# Designing a minibinder for a Leptospira HEPN-domain protein

## How does the starting design sit on its target?

The target is a RiboL-PSP-HEPN domain-containing protein from Leptospira, and the sequence shown may be one domain of it.

Target sequence: MEKRINYYTPELTEYSIINFSIIGKALCVATYFDKICKNFLLALVIKYPQYFKEKFKEFNNINLNSDELYSQIMKIADKINLDRCIKILSKINTENDKFIGFFGRFDKAREARNFIAHDLCLGYPENINKANFRAELAREIKENTSEIVNCLVLMEDLILSFNKEGMLPGIDKSSLVENIVSWVLDDEI

The binder is a 63-residue minibinder.

Starting design: MEYTNEEIKELLEEVLKKNPNKMSLELIFKIYTLINIYAIFGPDEDIPDEIVEAAEEIIEEYQ

Folding the sequences together gives this model.
């Protein structure tokens, strides 16, 4: 019993503390991406309930005349995982000029989120304290976190500009993306 | 008292900034969801009464 506990509770060293910090921050970013995509879908369904009732099986049984329409939609949306959420969002993009091509890279961001959520800690417990593991971890996190953060920023821009005419603002977001990724990787200065 | 959609959105944002340590994770996500709904509807469209009531209740409770 004590040996089994020691295997799953490796000693905290300077290496594992940094590696766990990077992993934790990457997971926070990935979780936020999941939530913003789902919140966007939820808001669209609440605004256009007839469209979603007609087009998507998840919503085909909502009662548009119910005093509890919002509660119905919330219950359905809580059951939709990120994979299905992005598939739904990708399918609606042909009916709104703001959506054309917008969700094309979101499938890669979903894959990156799945990697961070499911595969990132495969070096635990064996490798988390090894000095060279940070370089491998940083490479994987940099690639995957960058993909997520780019789409996260795009989604925030879409939400903020949703009711404005014309194209999304041409604001250069590259420094924001770089700052968030540096924060995750603990690379500041 | 009647608020515009933009005012409700801004008040909800202020609630998050002022009170995060006193809120459950579930409440924080509910407020964030409401903010996004208001952003998607915008200033000029009628938001369903159920949503307006939920937002105003939070604002009154948390300022």

Its middle helix does most of the work. Binder residues F29, Y32, T33, N36, I37 and I40 lie along target helix residues such as K35, N39, A43 and I46. Next to that helix, a loop places F41 and E45 near target K47, and the third helix brings E50 and I51 to target S71 and I46. Everything here, poses and verdicts alike, is predicted by computer rather than measured at the bench.

## K9→L + Y32→R + E50→Q

What happens when the first helix gets a leucine, the middle helix an arginine and the third helix a glutamine?

Computed binding stays about level, so the starting design remains the reference. Binder residue 9 has no steady target contact before or after. Y32 hydrogen-bonds to the target's own Y32 and packs on it and N39; R32 keeps only the packing on Y32. Q50 keeps the hydrogen bond to target S71 and adds packing on Y70. Small losses and gains may offset each other.

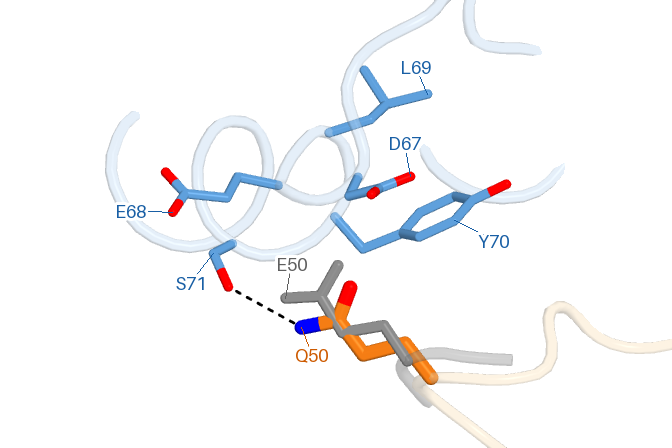
Close-up of E50→Q with target residues D67, E68, L69, Y70 and S71; the old side chain is gray, the new one orange and the target blue. These views use one predicted model apiece and draw its polar contacts as dashes; the discussion ignores those that don't recur across predictions.

## T33→N + F41→Y

Can the middle helix take asparagine at 33 while the loop after it takes tyrosine at 41?

This design is less likely to bind, by the model, and the reference stands. T33 hydrogen-bonds to target N39, and F41 packs on target I46 and K47. The variant's pose is too uncertain to show what replaces those contacts. Tyrosine's added hydroxyl may suit the greasy side of I46 poorly, but the pair cannot be separated.

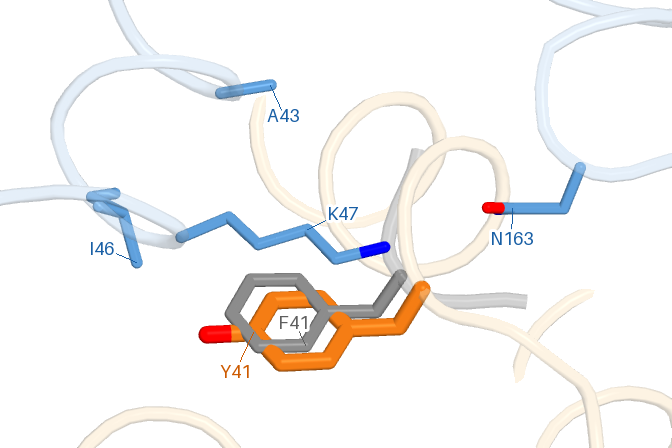
Close-up of F41→Y with target residues A43, I46, K47 and N163.

## G42→H

What if the loop glycine at 42 becomes histidine?

The modelled interface deteriorates sharply, and the reference is kept. G42 only grazes target N163, so little direct contact is at stake. Histidine is far bulkier, and the likely problem is room, though the model offers no reliable new pose to confirm it.

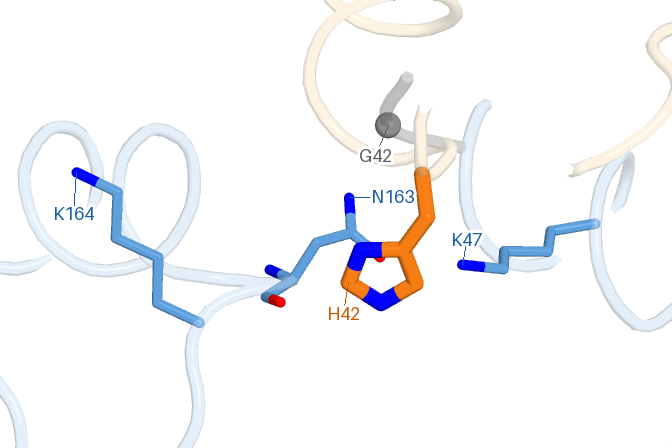
Close-up of G42→H, laid onto the earlier design's pose, with target residues K47, N163 and K164.

## A39→K + E45→R

How does the design fare with two new positive charges, one late in the middle helix and one in the loop?

It is expected to be a much weaker binder, so the reference does not change. A39 uses its backbone to hydrogen-bond to target N163, while E45 forms a salt bridge with target K47. Arginine at 45 would put like charge near that lysine, a probable cost. How much lysine at 39 adds to the damage is unknown.

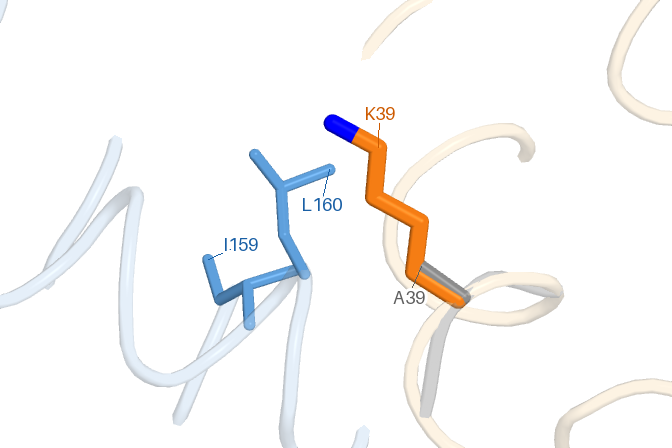
Close-up of A39→K, laid onto the earlier design's pose, with target residues I159 and L160.

## E45→L

And if only position 45 changes, to an uncharged leucine?

Computed binding again falls a long way, and the reference holds. This substitution stands alone, so the loss belongs to it. Leucine cannot form the salt bridge that E45 makes with target K47, which is the simplest explanation.

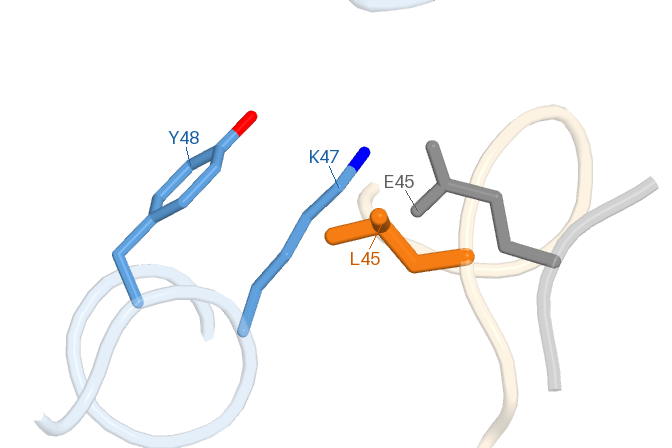
Close-up of E45→L, laid onto the earlier design's pose, with target residues K47 and Y48.

## L34→K + A39→S + E45→K

Would lysine at 34, serine at 39 and lysine at 45 work together?

The modelled interaction gets much weaker; the reference is unchanged. Binder L34 has no steady target contact, A39 contributes its backbone hydrogen bond to target N163, and E45 its salt bridge to K47. Lysine at 45 would set positive against positive, a plausible contributor, but the three substitutions share the result.

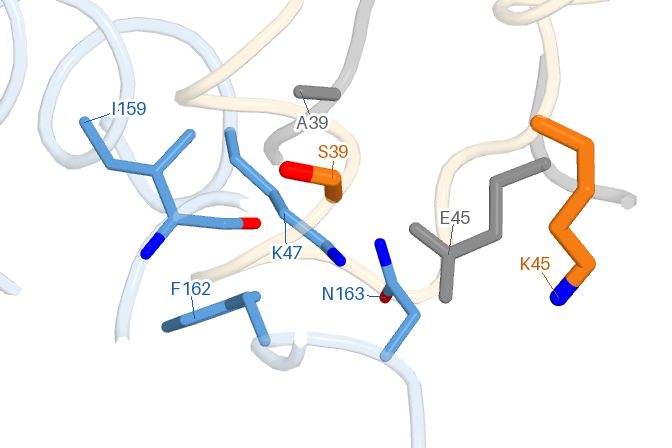
Close-up of A39→S and E45→K, laid onto the earlier design's pose, with target residues K47, I159, F162 and N163.

## Y32→R + N36→I

What does the middle helix gain or lose with arginine at 32 and isoleucine at 36?

The modelled interface improves, and this design becomes the new reference. R32 merely skims target Y32 and N39, giving up the old hydrogen bond. I36 still packs on target N39 and now reaches I159 too. A greasy side chain probably suits I159 better than asparagine did, though the two substitutions were made together. Elsewhere, binder F29 gains N39, while I40 gains K47 and loses I159.

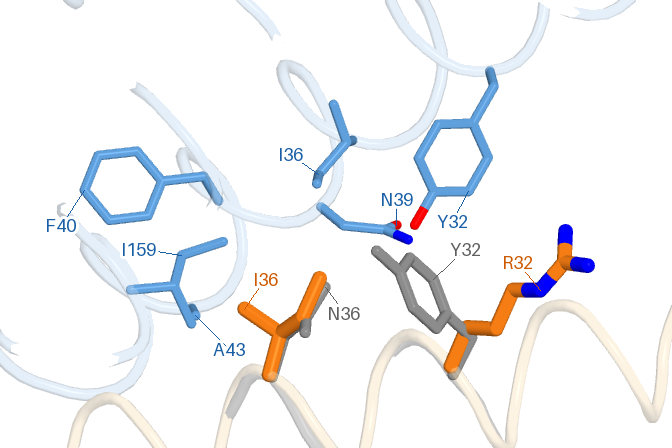
Close-up of Y32→R and N36→I with target residues Y32, I36, N39, F40, A43 and I159.

## R32→Q + F41→N

Can the new arginine become glutamine while the loop phenylalanine becomes asparagine?

By the model, this design is far less likely to bind, and the reference stays. R32 had only light contact to lose, whereas F41 packs on target I46 and K47. Small, polar asparagine is a poor substitute for that aromatic surface, which may account for much of the drop. The new pose is too unsure to check.

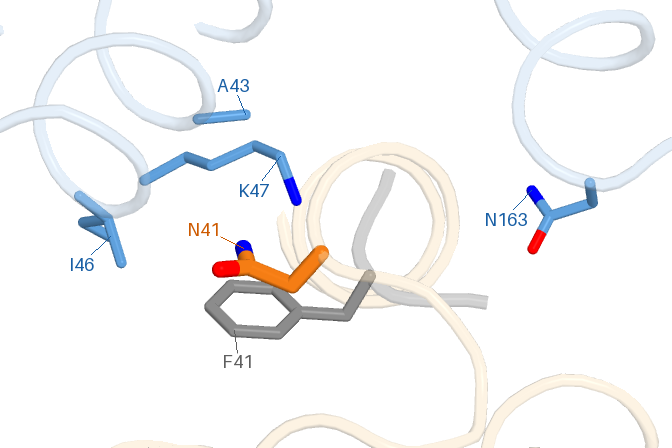
Close-up of F41→N with target residues A43, I46, K47 and N163.

## I40→M + F41→L

Are other greasy side chains acceptable at 40 and 41?

Computed binding goes down steeply, so the reference is retained. Yet the contacts look healthy: M40 keeps target F40, A43 and F162 and both backbone hydrogen bonds, to K47 and N163, trading packing on K47 for L44 and I159. L41 still packs on I46 and K47. The contacts do not explain this result.

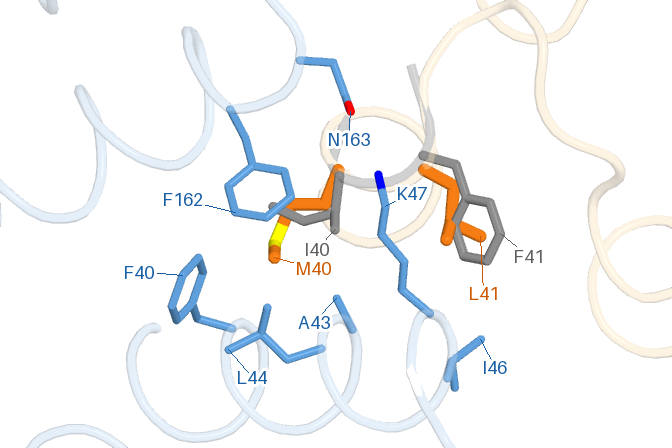
Close-up of I40→M and F41→L with target residues F40, A43, L44, I46, K47, F162 and N163.

## E45→I + E50→Q

What if both of these glutamates lose their charge at once?

The design is expected to be a far weaker binder, and the reference remains. I45 only brushes target K47, with no salt bridge. Q50 touches Y70 and S71 lightly, where E50 packed on the first and hydrogen-bonded to the second. The whole pose shifts, and binder F29 and I40 lose contacts with N39 and K47. Losing the charge pair at 45 is a likely cause, but not an isolated one.

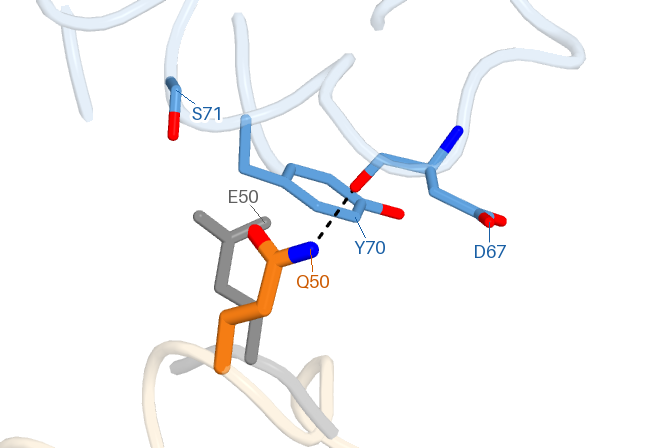
Close-up of E50→Q with target residues D67, Y70 and S71.

## F41→W + P48→M

Does a larger aromatic at 41 help, alongside methionine for the loop proline at 48?

The modelled interaction becomes much weaker; the reference stands. F41 packs on target I46 and K47, and P48 on Y70. Tryptophan may simply be too big for the space phenylalanine fills, but no trustworthy pose shows this, and P48→M could share the blame.

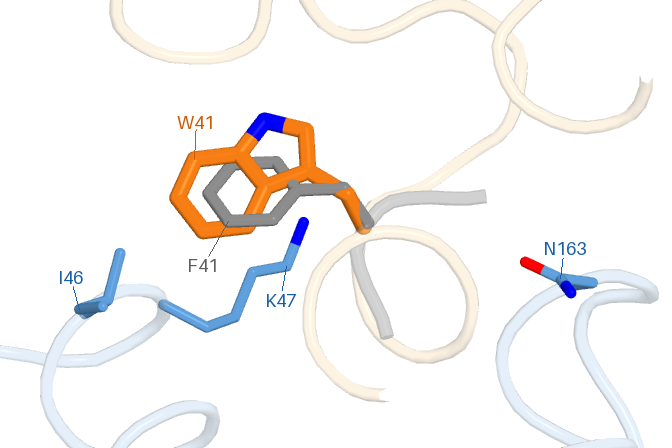
Close-up of F41→W with target residues I46, K47 and N163.

## E50→Q

What does glutamine at 50 do on its own, in the current reference?

Computed binding goes up, and this design becomes the reference. E50 packs on target Y70 and hydrogen-bonds to S71. Q50 keeps Y70, packs on D67 and hydrogen-bonds to D67's backbone. Removing a negative charge beside acidic D67 is a reasonable explanation. Binder F29 also gains K38, M74 and a backbone hydrogen bond to N39, while I40 loses F40.

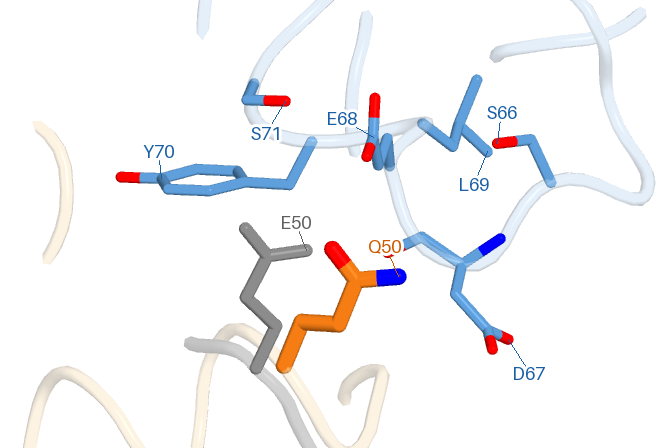
Close-up of E50→Q with target residues S66, D67, E68, L69, Y70 and S71.

## I28→R + K30→M

How do arginine at 28 and methionine at 30, near the start of the middle helix, affect the design?

It is more likely to bind, by the model, and is the new reference. Binder residue 28 has no steady target contact either way. K30 packs on target Y70; M30 packs on Y70 and I73, where an uncharged, greasy chain plausibly fits better. Binder E26, F29 and I51 pick up M74, A77 and L69, while Q50 loses D67 and I51 loses Y70.

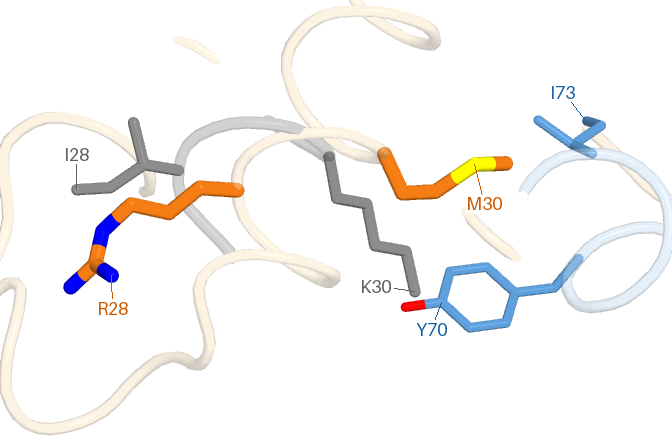
Close-up of I28→R and K30→M with target residues Y70 and I73.

## I37→E

Can the middle helix carry a glutamate at 37?

The modelled interface becomes far worse, so the reference is kept. I37 packs on target A43 and I46; E37 holds only A43. A charge placed against nonpolar residues is the probable fault. Binder F29 also loses K38 and its backbone hydrogen bond to N39, and small gains at T33 and I40 do not compensate.

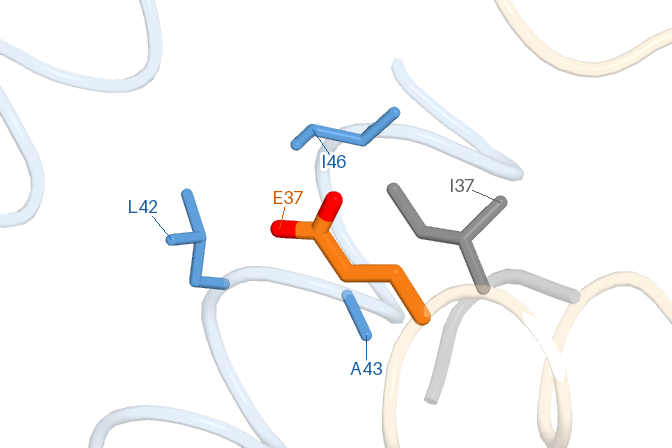
Close-up of I37→E with target residues L42, A43 and I46.

## I47→V + I51→V + A54→I

What follows from trimming two isoleucines and enlarging an alanine?

The modelled interaction gets stronger, and this design takes over as the reference. Binder residue 47 has no steady target contact before or after. V51 touches target I46 and L69 more lightly than I51 did. I54, however, packs on L69 and Y70, which A54 did not reach. That added greasy contact is the likeliest benefit, though the three changes are not separated.

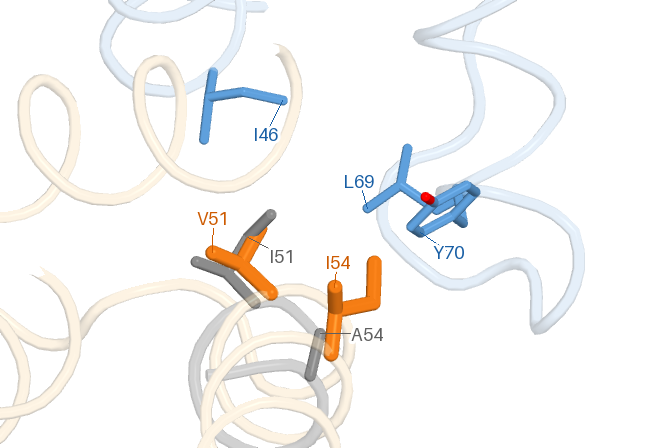
Close-up of I51→V and A54→I with target residues I46, L69 and Y70.

## T33→S + V51→I

Is serine a fair replacement for threonine at 33 when isoleucine returns at 51?

Computed binding goes down, and the reference does not move. T33 hydrogen-bonds to target N39; S33 only skims N39 and L42. I51 regains its packing on I46, but binder F29 loses K38 and its backbone hydrogen bond to N39. The lost T33 bond may matter, though the blame is shared.

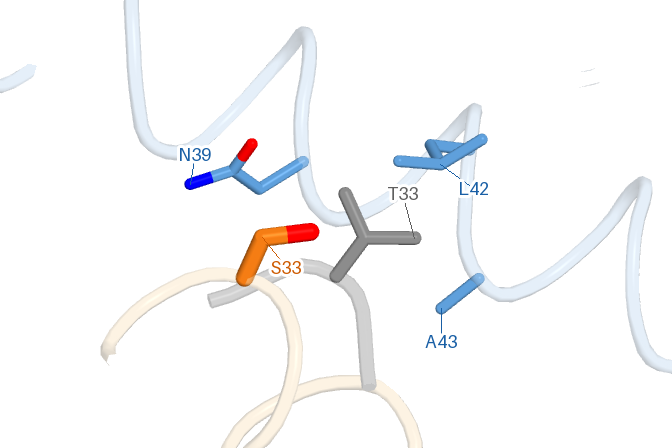
Close-up of T33→S with target residues N39, L42 and A43.

## E26→S

Does the glutamate at 26 earn its place?

Swapping it makes little difference to computed binding, and the reference stays as it is. E26 packs on target M74, while S26 only lightly meets Y70 and M74. That contact seems to contribute little.

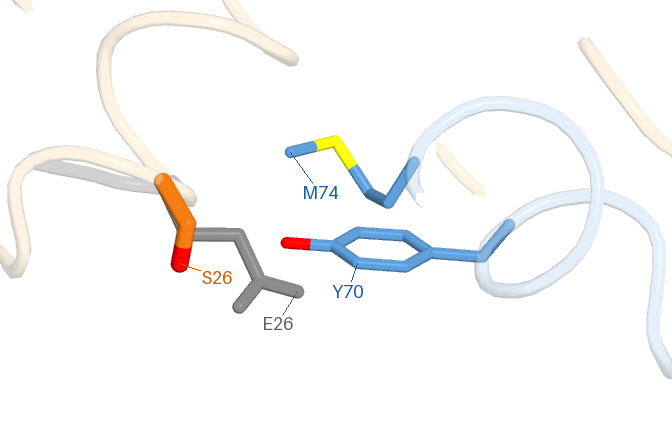
Close-up of E26→S with target residues Y70 and M74.

## Which design comes out best?

The best is the one that gained V47, V51 and I54. It also carries R28, M30, R32, I36 and Q50, and is predicted to bind far better than the starting design.

Final design: MEYTNEEIKELLEEVLKKNPNKMSLELRFMIRTLIIIYAIFGPDEDVPDQVVEIAEEIIEEYQ

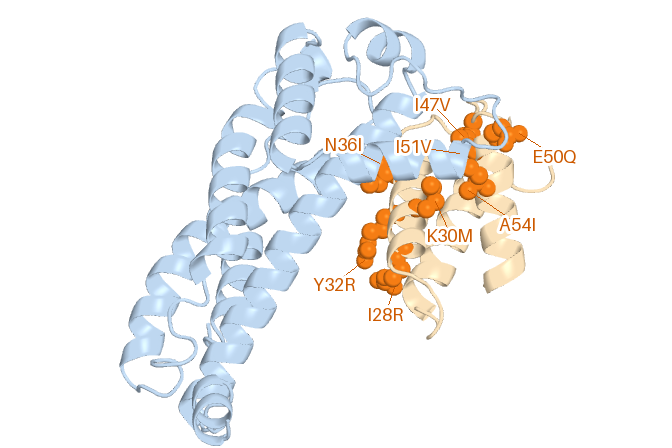
The whole final complex, with the target pale blue, the binder pale orange and the side chains that differ from the start as orange spheres.

## What does this target want from a binder?

The predictions favor a greasy middle helix. I37 should stay nonpolar against target A43 and I46, since glutamate alone there is heavily penalized. Isoleucine at 36 and methionine at 30 look favorable, facing I159 and Y70 with I73, though each arrived with a partner. T33 is best kept for its hydrogen bond to N39; both replacements did worse, each in company.

In the loop, position 45 needs a negative charge to meet target K47. Leucine alone fails badly, and arginine, lysine and isoleucine fail in combinations. Phenylalanine is the safest choice at 41: tyrosine, asparagine, leucine and tryptophan all lose, though never tested alone. G42 should stay small.

On the third helix, an uncharged polar glutamine at 50 suits the stretch around target D67, at least once R32 and I36 are present. Isoleucine at 54 probably helps by covering L69 and Y70. Position 26 appears free to vary. Above all, the model warns against putting charge on the greasy stripe or positive charge beside K47.